Designing a minibinder against a gibberellin 3-beta-dioxygenase 1-like protein

The target, a gibberellin 3-beta-dioxygenase 1-like protein from Pentapetalae: MEEHMNSTDYLLRVMKYKGPQTSDPKIGLLTHTDQSIFTILYQNEVGGLEVLTKDEKWISYNPSPNSFVVMSGDSLHAWSNGRLHSPLHRVMMSGNETRYCVALFTIPKDGCIIKAPEELVDEEHPLLYKPFDFAELLNYRYSEKGLRDKNVLRAYCGV

The starting binder, of 65 residues: GKIYKDILIMIRNNLKEPLVQVVEVDEDDTLDEIASKIMEVFIRAILDPESLKESSKKAKKYLKN

Co-folded model of the target and the binder:
Amino acid sequence: MEEHMNSTDYLLRVMKYKGPQTSDPKIGLLTHTDQSIFTILYQNEVGGLEVLTKDEKWISYNPSPNSFVVMSGDSLHAWSNGRLHSPLHRVMMSGNETRYCVALFTIPKDGCIIKAPEELVDEEHPLLYKPFDFAELLNYRYSEKGLRDKNVLRAYCGV
Amino acid sequence: GKIYKDILIMIRNNLKEPLVQVVEVDEDDTLDEIASKIMEVFIRAILDPESLKESSKKAKKYLKN
């Protein structure tokens, strides 16, 4: 992992979600997983981030203003051979206030191959994902086929 | 240090409820240093998730569900 940390790139995204001007919840960002290694989120006081649990329940996260939230992404899920889950998440908006969010994505550098270490593959944890290049995974994700897949990572490189 | 931000790491593994960890960052930390601190938590969660359960109970006070 330390070798990969020296090979890590960062992508910064700033997002603005206008309040829908109704008390009924509206989708601000569709349900997805991140392809990153992990994602660091910072937001203003207006919530809306929801994360799907293993029990298929949505949990709202509204951290204090002095906090960042970190979620693991598909790359770390694959590297850990499934030991860490890449959670499905969405943004749901209600009311009149605008949500502002900054996301820092940590991603493998160009040419880095993501594969589970041998130590994480055994009879109880058979290999889940073929080794893959991060840039090629992203190309698949945004292709016509990948945009329609429910589970991009499994479709692209599932064993 | 002075005033610093806490990083709340949500760890979803095979447990029914997610583990939550807090990583304290210093004003002087570079992005690479922050990323390394976060990665150390994920590595611990992979290799020894039981060791994180007590600190996770303490960290959950930062969640407002």

The binder's first strand pairs with the target's Asn66 to Val70, and the following loop reaches the target's His85. Its first helix lies across the target's Tyr10, Phe38, Leu76 and Trp79. All structures and binding effects here are computed and await experimental testing.

Each candidate carries one mutation in the binder and is compared with the reference, the best design so far.

1. Would glutamine in place of Ile38 disrupt binding? Yes, binding is predicted to suffer badly. The binder's isoleucine sits in the first helix against the target's Phe38, Ile40 and Val70, and the candidate has no reliable pose. A polar amide probably fares poorly on this greasy patch, which offers it few hydrogen-bond partners.

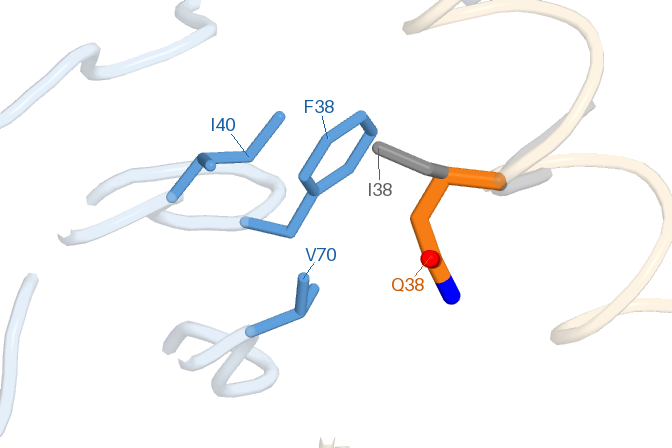
Glutamine in place of Ile38 near the target's Phe38, Ile40 and Val70, with the old side chain gray, the new one orange and target residues blue. Each close-up shows one of several predicted models, with close polar atoms joined by dashes; some don't hold up in repeat predictions, and the text doesn't count them.

2. With glutamate in place of Asn13, would the binder hold on more firmly? No, about as firmly as before, by prediction. This loop asparagine only grazes the target's Arg83 and His85. Glutamate forms a salt bridge with the target's Lys54 and a backbone hydrogen bond with Arg83, but the binder's strand loses some packing, perhaps offsetting the gain.

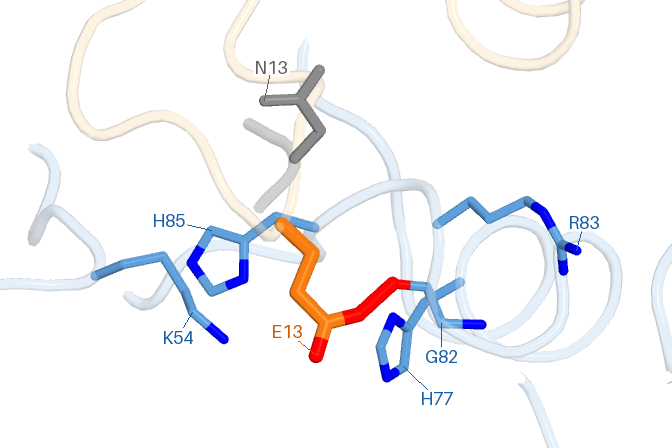
Glutamate in place of Asn13, with the target's Lys54, Arg83 and His85.

3. Does the candidate with leucine in place of Ile11 bind less or more avidly than the reference? Less avidly, as modelled. The loop isoleucine hardly reaches the target's Leu84, yet with leucine no dependable pose emerges. So faint a contact does not explain the loss.

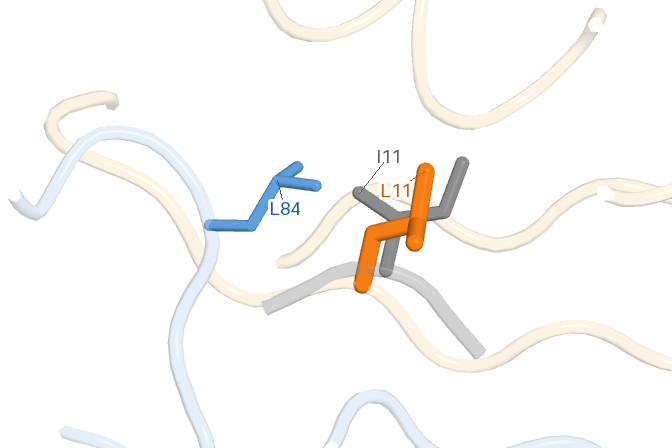
Leucine in place of Ile11, with the target's Leu84.

4. Is valine in place of Ile7 a downgrade? No, it is predicted to be essentially a lateral move. This strand isoleucine rests on the target's Phe68 and Val70, while the shorter valine keeps only Phe68. The extra carbon apparently contributes little.

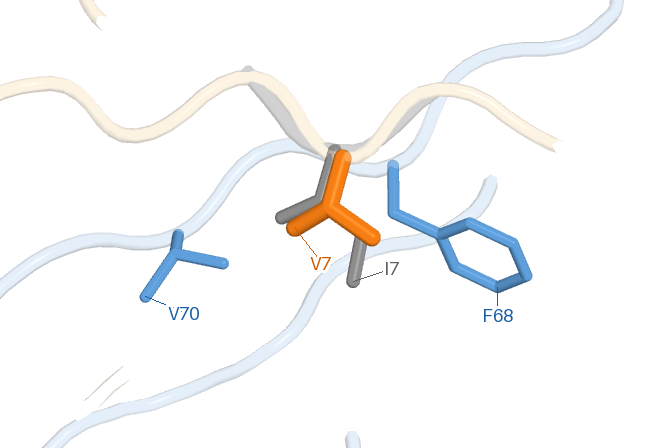
Valine in place of Ile7, with the target's Phe68 and Val70.

5. Would phenylalanine in place of Lys5 disrupt binding? No, predicted binding looks undisturbed. The strand lysine lies along the target's Asn66 and Phe68, whereas the ring merely brushes Asn66. New contacts elsewhere, including the binder's Tyr62 with the target's Asn62 and Ser64, may compensate.

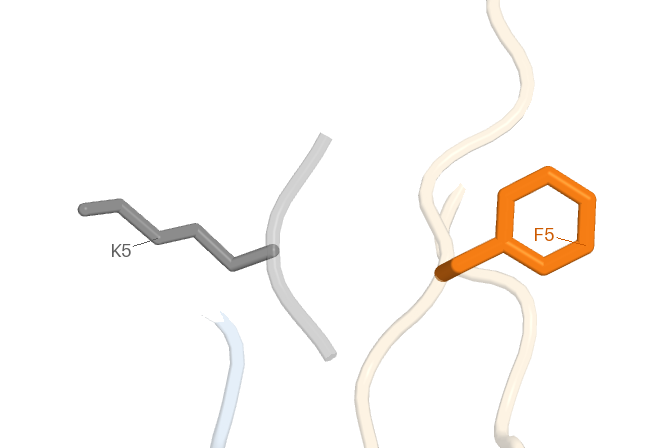
Phenylalanine in place of Lys5, with the old binder laid onto the new pose and no target residue near enough to draw.

6. Would histidine in place of Leu31 give a firmer hold? No, the computed hold is less firm. In the first helix, leucine nestles against the target's Tyr10 and Leu104; with histidine, the binder's placement becomes uncertain. A polar ring is probably a poor match for these hydrophobic neighbours.

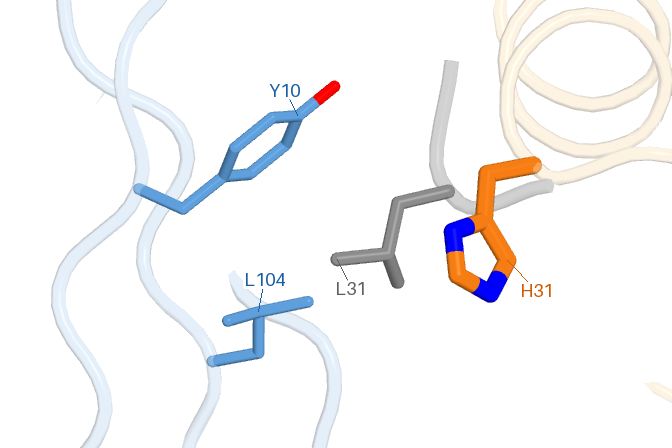
Histidine in place of Leu31, with the target's Tyr10 and Leu104.

7. With glutamine in place of Phe42, is binding less or more avid? Far less avid, the prediction says. The ring projects from the first helix among the target's Phe38, Val70, Ser72, Leu76 and Leu84, and no credible pose remains without it. Glutamine likely fails to fill this largely nonpolar pocket.

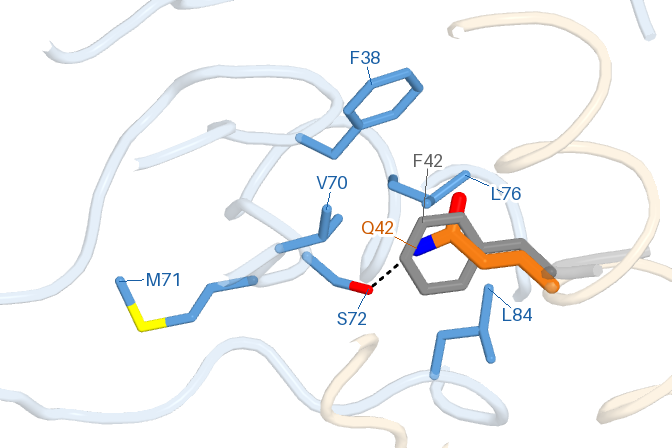
Glutamine in place of Phe42, with the target's Phe38, Val70, Ser72, Leu76 and Leu84.

8. Should lysine in place of Leu31 count as a downgrade? Yes, a predicted downgrade. The leucine's packing against the target's Tyr10 and Leu104 again gives way to an unsettled pose. Together with the histidine result, this suggests the spot prefers a nonpolar side chain to a polar or charged one.

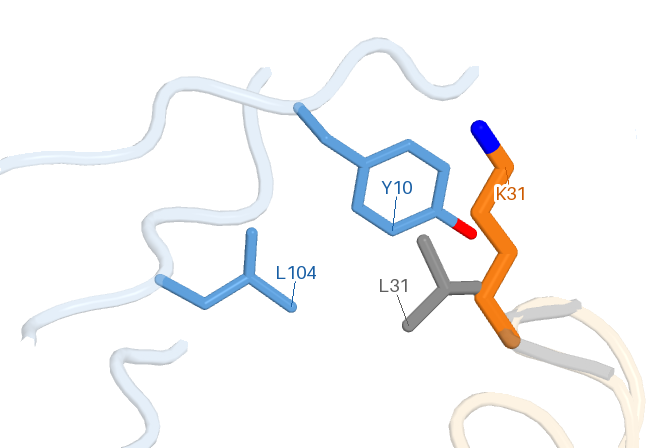
Lysine in place of Leu31, with the target's Tyr10 and Leu104.

9. Would phenylalanine in place of Ile38 disrupt binding? Yes, modelled binding weakens. The ring meets the same target residues as isoleucine, Phe38, Ile40 and Val70, but the binder's Lys5 and Asp6 lose their grip on the target's Phe68. Its bulk may displace the strand, so size seems to matter here alongside hydrophobicity.

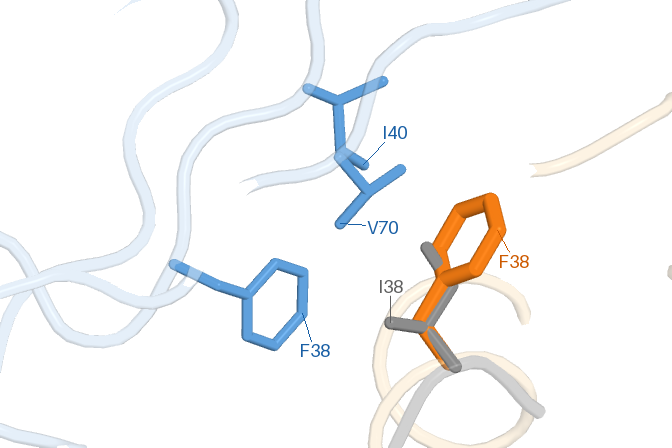
Phenylalanine in place of Ile38, with the target's Phe38, Ile40 and Val70.

10. With histidine in place of Arg12, would the binder hold on more firmly? Yes, much more firmly by prediction, and this candidate becomes the reference. The loop arginine hydrogen-bonds to the backbone of the target's Leu52 and lies against Thr53, Lys54 and His85. Histidine keeps the backbone bond to His85, but hydrogen-bonds to the target's Tyr61 and rests on Pro87. A compact ring may fit better, and it removes a positive charge beside the target's Lys54.

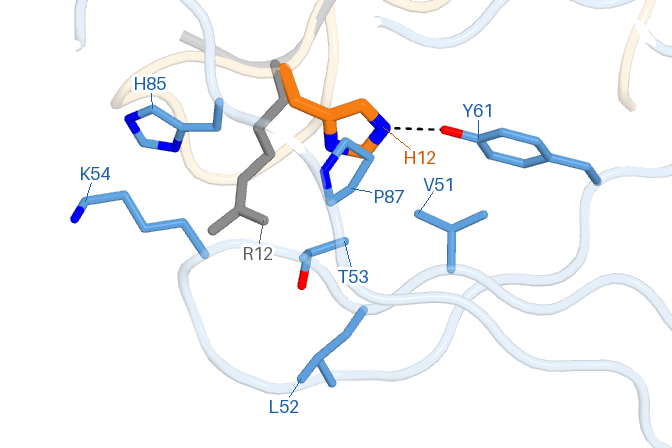
Histidine in place of Arg12, with the target's Leu52, Lys54, Tyr61, His85 and Pro87.

11. Does the candidate with leucine in place of Phe42 bind less or more avidly? Much less avidly, as computed. Leucine still reaches the target's Phe38, Leu76 and Leu84, but loses Val70 and Ser72. Since glutamine also does badly, the pocket seems to need the ring's full breadth as well as its nonpolar surface.

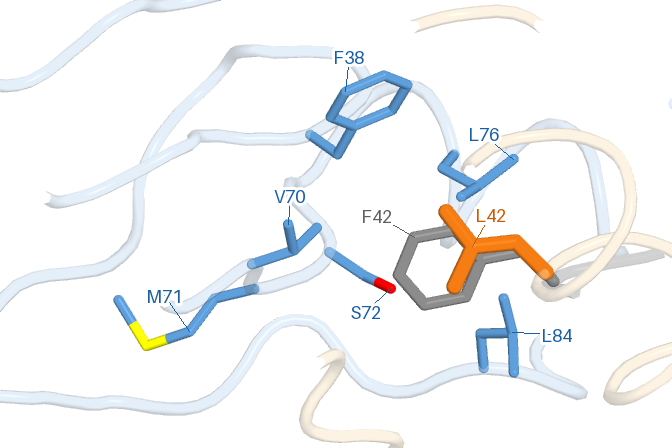
Leucine in place of Phe42, with the target's Phe38, Val70, Ser72, Leu76 and Leu84.

12. Is glutamine in place of Lys5 a downgrade? Yes, the prediction marks it as one. In the current reference, lysine hydrogen-bonds to the target's Asn66 and lies against both Asn66 and Phe68. Glutamine retains only Phe68, with nothing gained to make up for the loss.

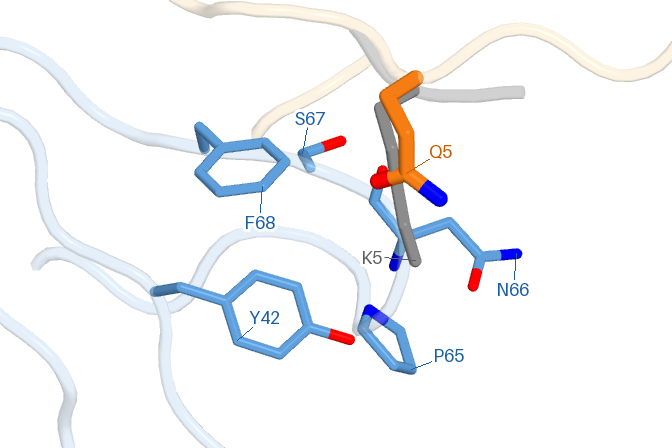
Glutamine in place of Lys5, with the target's Asn66 and Phe68.

13. Would methionine in place of Lys5 disrupt binding? No, it enhances predicted binding and is carried into the reference. Methionine gives up the hydrogen bond but stays against the target's Asn66 and Phe68, while the binder's His12 gains contact with the target's Val51. A flexible, nonpolar chain may follow this surface better than glutamine's amide or phenylalanine's rigid ring, though the ring's trial uses an earlier reference.

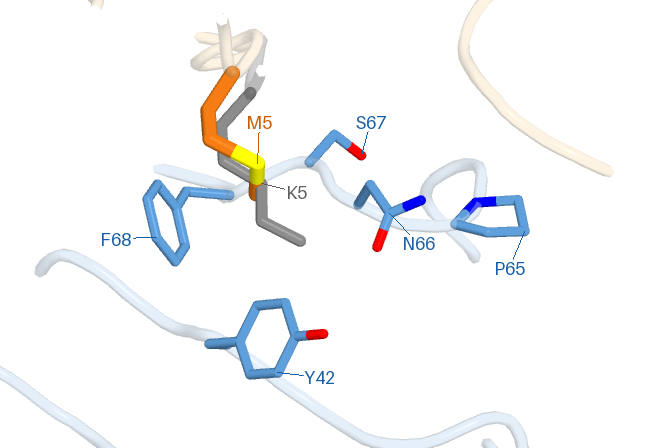
Methionine in place of Lys5, with the target's Asn66 and Phe68.

14. Would phenylalanine in place of Met10 give a firmer hold? No, a less firm one is predicted. At the strand's end, methionine touches the target's Tyr61 and pairs its backbone with Val70. Phenylalanine moves to the target's Val51, His85 and Pro87, pairing with His85 instead, and the binder's His12 loses Val51. The ring may be intruding on the histidine's space.

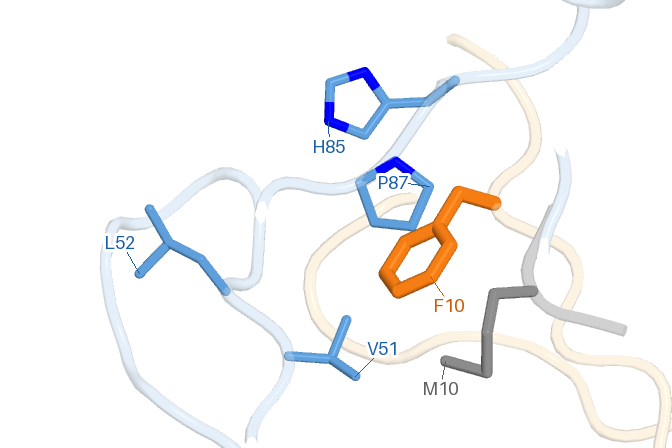
Phenylalanine in place of Met10, with the old binder laid onto the new pose, near the target's Val51, His85 and Pro87.

15. With phenylalanine in place of Asp6, is binding less or more avid? More avid, as modelled, and the reference now includes this mutation. Aspartate offers only a backbone hydrogen bond to the target's Phe68, whereas the ring lies on Ile40, Phe68 and Val70, plausibly covering hydrophobic surface that a carboxylate cannot. The pose also shifts: the strand's pairing slides by one residue, and the binder's Lys2 and Tyr4 reach the target's Asn66. The gain may belong partly to this rearrangement.

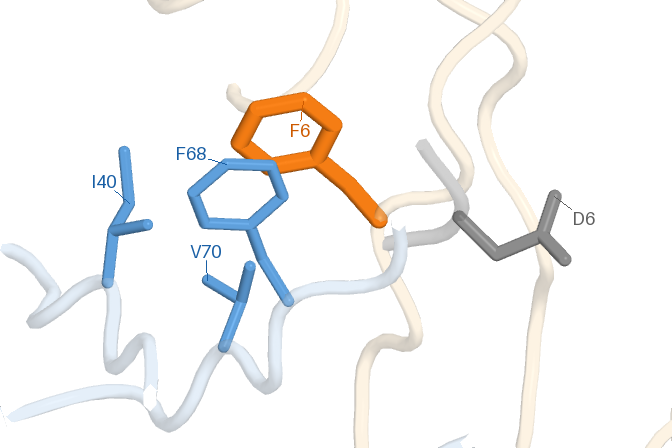
Phenylalanine in place of Asp6, with the old binder laid onto the new pose, near the target's Ile40, Phe68 and Val70.

16. Should valine in place of Leu47 count as a downgrade? No, the computed result is essentially level. Both side chains only skim the target's Leu120 from the first helix. The binder's Ile46 gains contact with that leucine, to no evident benefit.

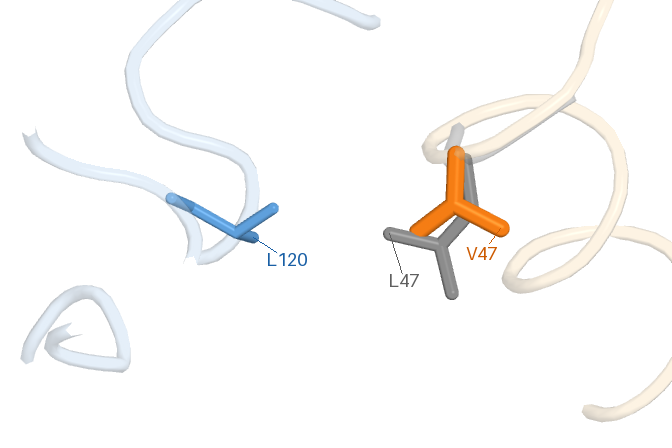
Valine in place of Leu47, with the target's Leu120.

17. Would arginine in place of Tyr4 disrupt binding? Yes, it is predicted to. The strand tyrosine lies against the target's Asn66 and Phe68, while arginine scarcely reaches Asn66. The pose shifts, and the binder's Lys2 and Met5 lose their hydrogen bonds to Asn66. The aromatic ring probably helps hold the strand in its new alignment.

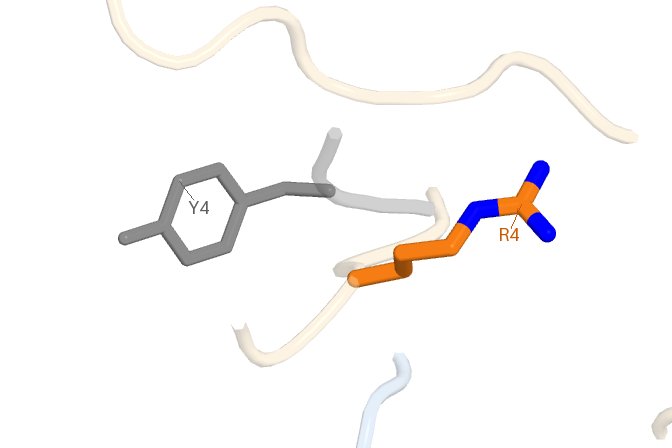
Arginine in place of Tyr4, with the old binder laid onto the new pose and no target residue near enough to draw.

18. With leucine in place of Tyr62, would the binder hold on more firmly? No, the expected hold is about the same. From the second helix, tyrosine makes only glancing contact with the target's Tyr61, Asn62 and Ser64, and leucine likewise with Tyr61 and Asn62. This position appears peripheral.

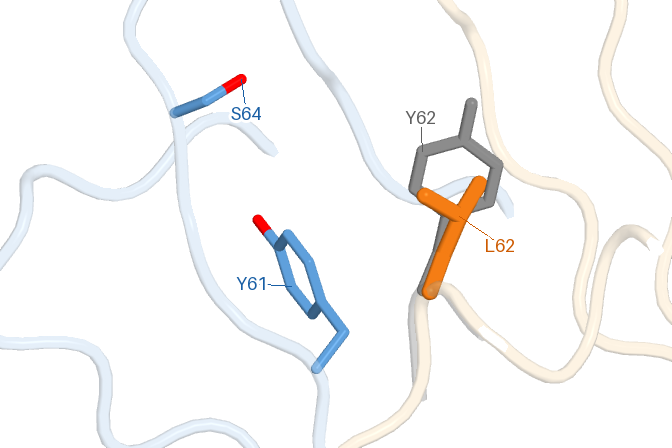
Leucine in place of Tyr62, with the target's Tyr61 and Ser64.

19. Does the candidate with arginine in place of Asp32 bind less or more avidly? About equally avidly, by prediction. The aspartate, in the first helix, hydrogen-bonds to the target's Tyr10, and arginine bonds to the target's Asn6 instead. One polar contact seems to substitute for the other despite the reversed charge.

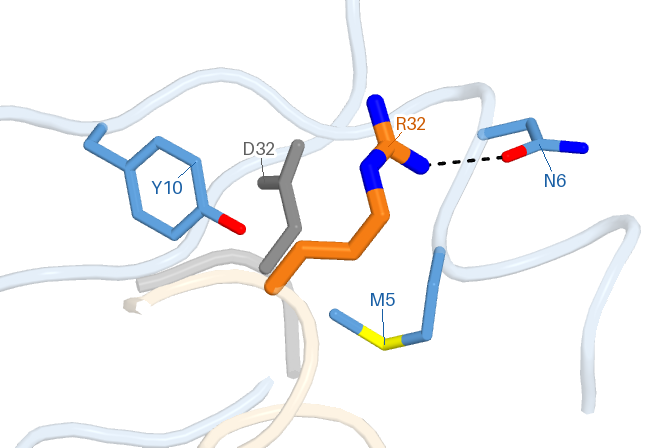
Arginine in place of Asp32, with the target's Asn6 and Tyr10.

The best design overall is candidate 15, with methionine in place of Lys5, phenylalanine in place of Asp6 and histidine in place of Arg12. It is predicted to bind far better than the starting binder, with a confidently modelled interface.

Its sequence: GKIYMFILIMIHNNLKEPLVQVVEVDEDDTLDEIASKIMEVFIRAILDPESLKESSKKAKKYLKN

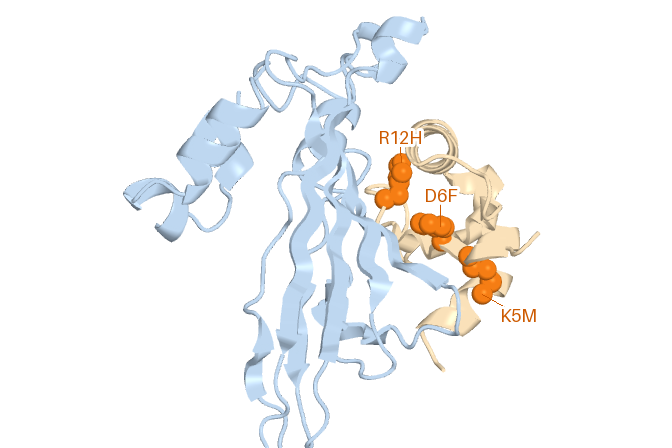
The final complex, with the target pale blue, the binder pale orange and the side chains that differ from the start as orange spheres.

Against this target, the predictions favor a hydrophobic helix face beside a paired strand. On the binder's helix, they favor a broad aromatic ring at position 42, between the target's Phe38, Val70, Leu76 and Leu84. Position 38 suits a medium-sized aliphatic side chain, and position 31 a nonpolar one against the target's Tyr10 and Leu104.

On the binder's strand, they favor aromatic rings at positions 4 and 6, flanking methionine at 5, whose backbone pairs with the target's Asn66 and Phe68. In the loop they favor isoleucine at 11 and histidine over arginine at 12, although in the final pose that histidine sits by the target's Lys54 and Arg83, so its earlier bond to Tyr61 may be dispensable. Binder positions 7, 13, 32, 47 and 62 tolerate the mutations tried.

The predictions argue against polar or charged side chains at binder positions 31, 38 and 42, a smaller side chain at 42, phenylalanine at 10 or 38, glutamine at 5 and arginine at 4.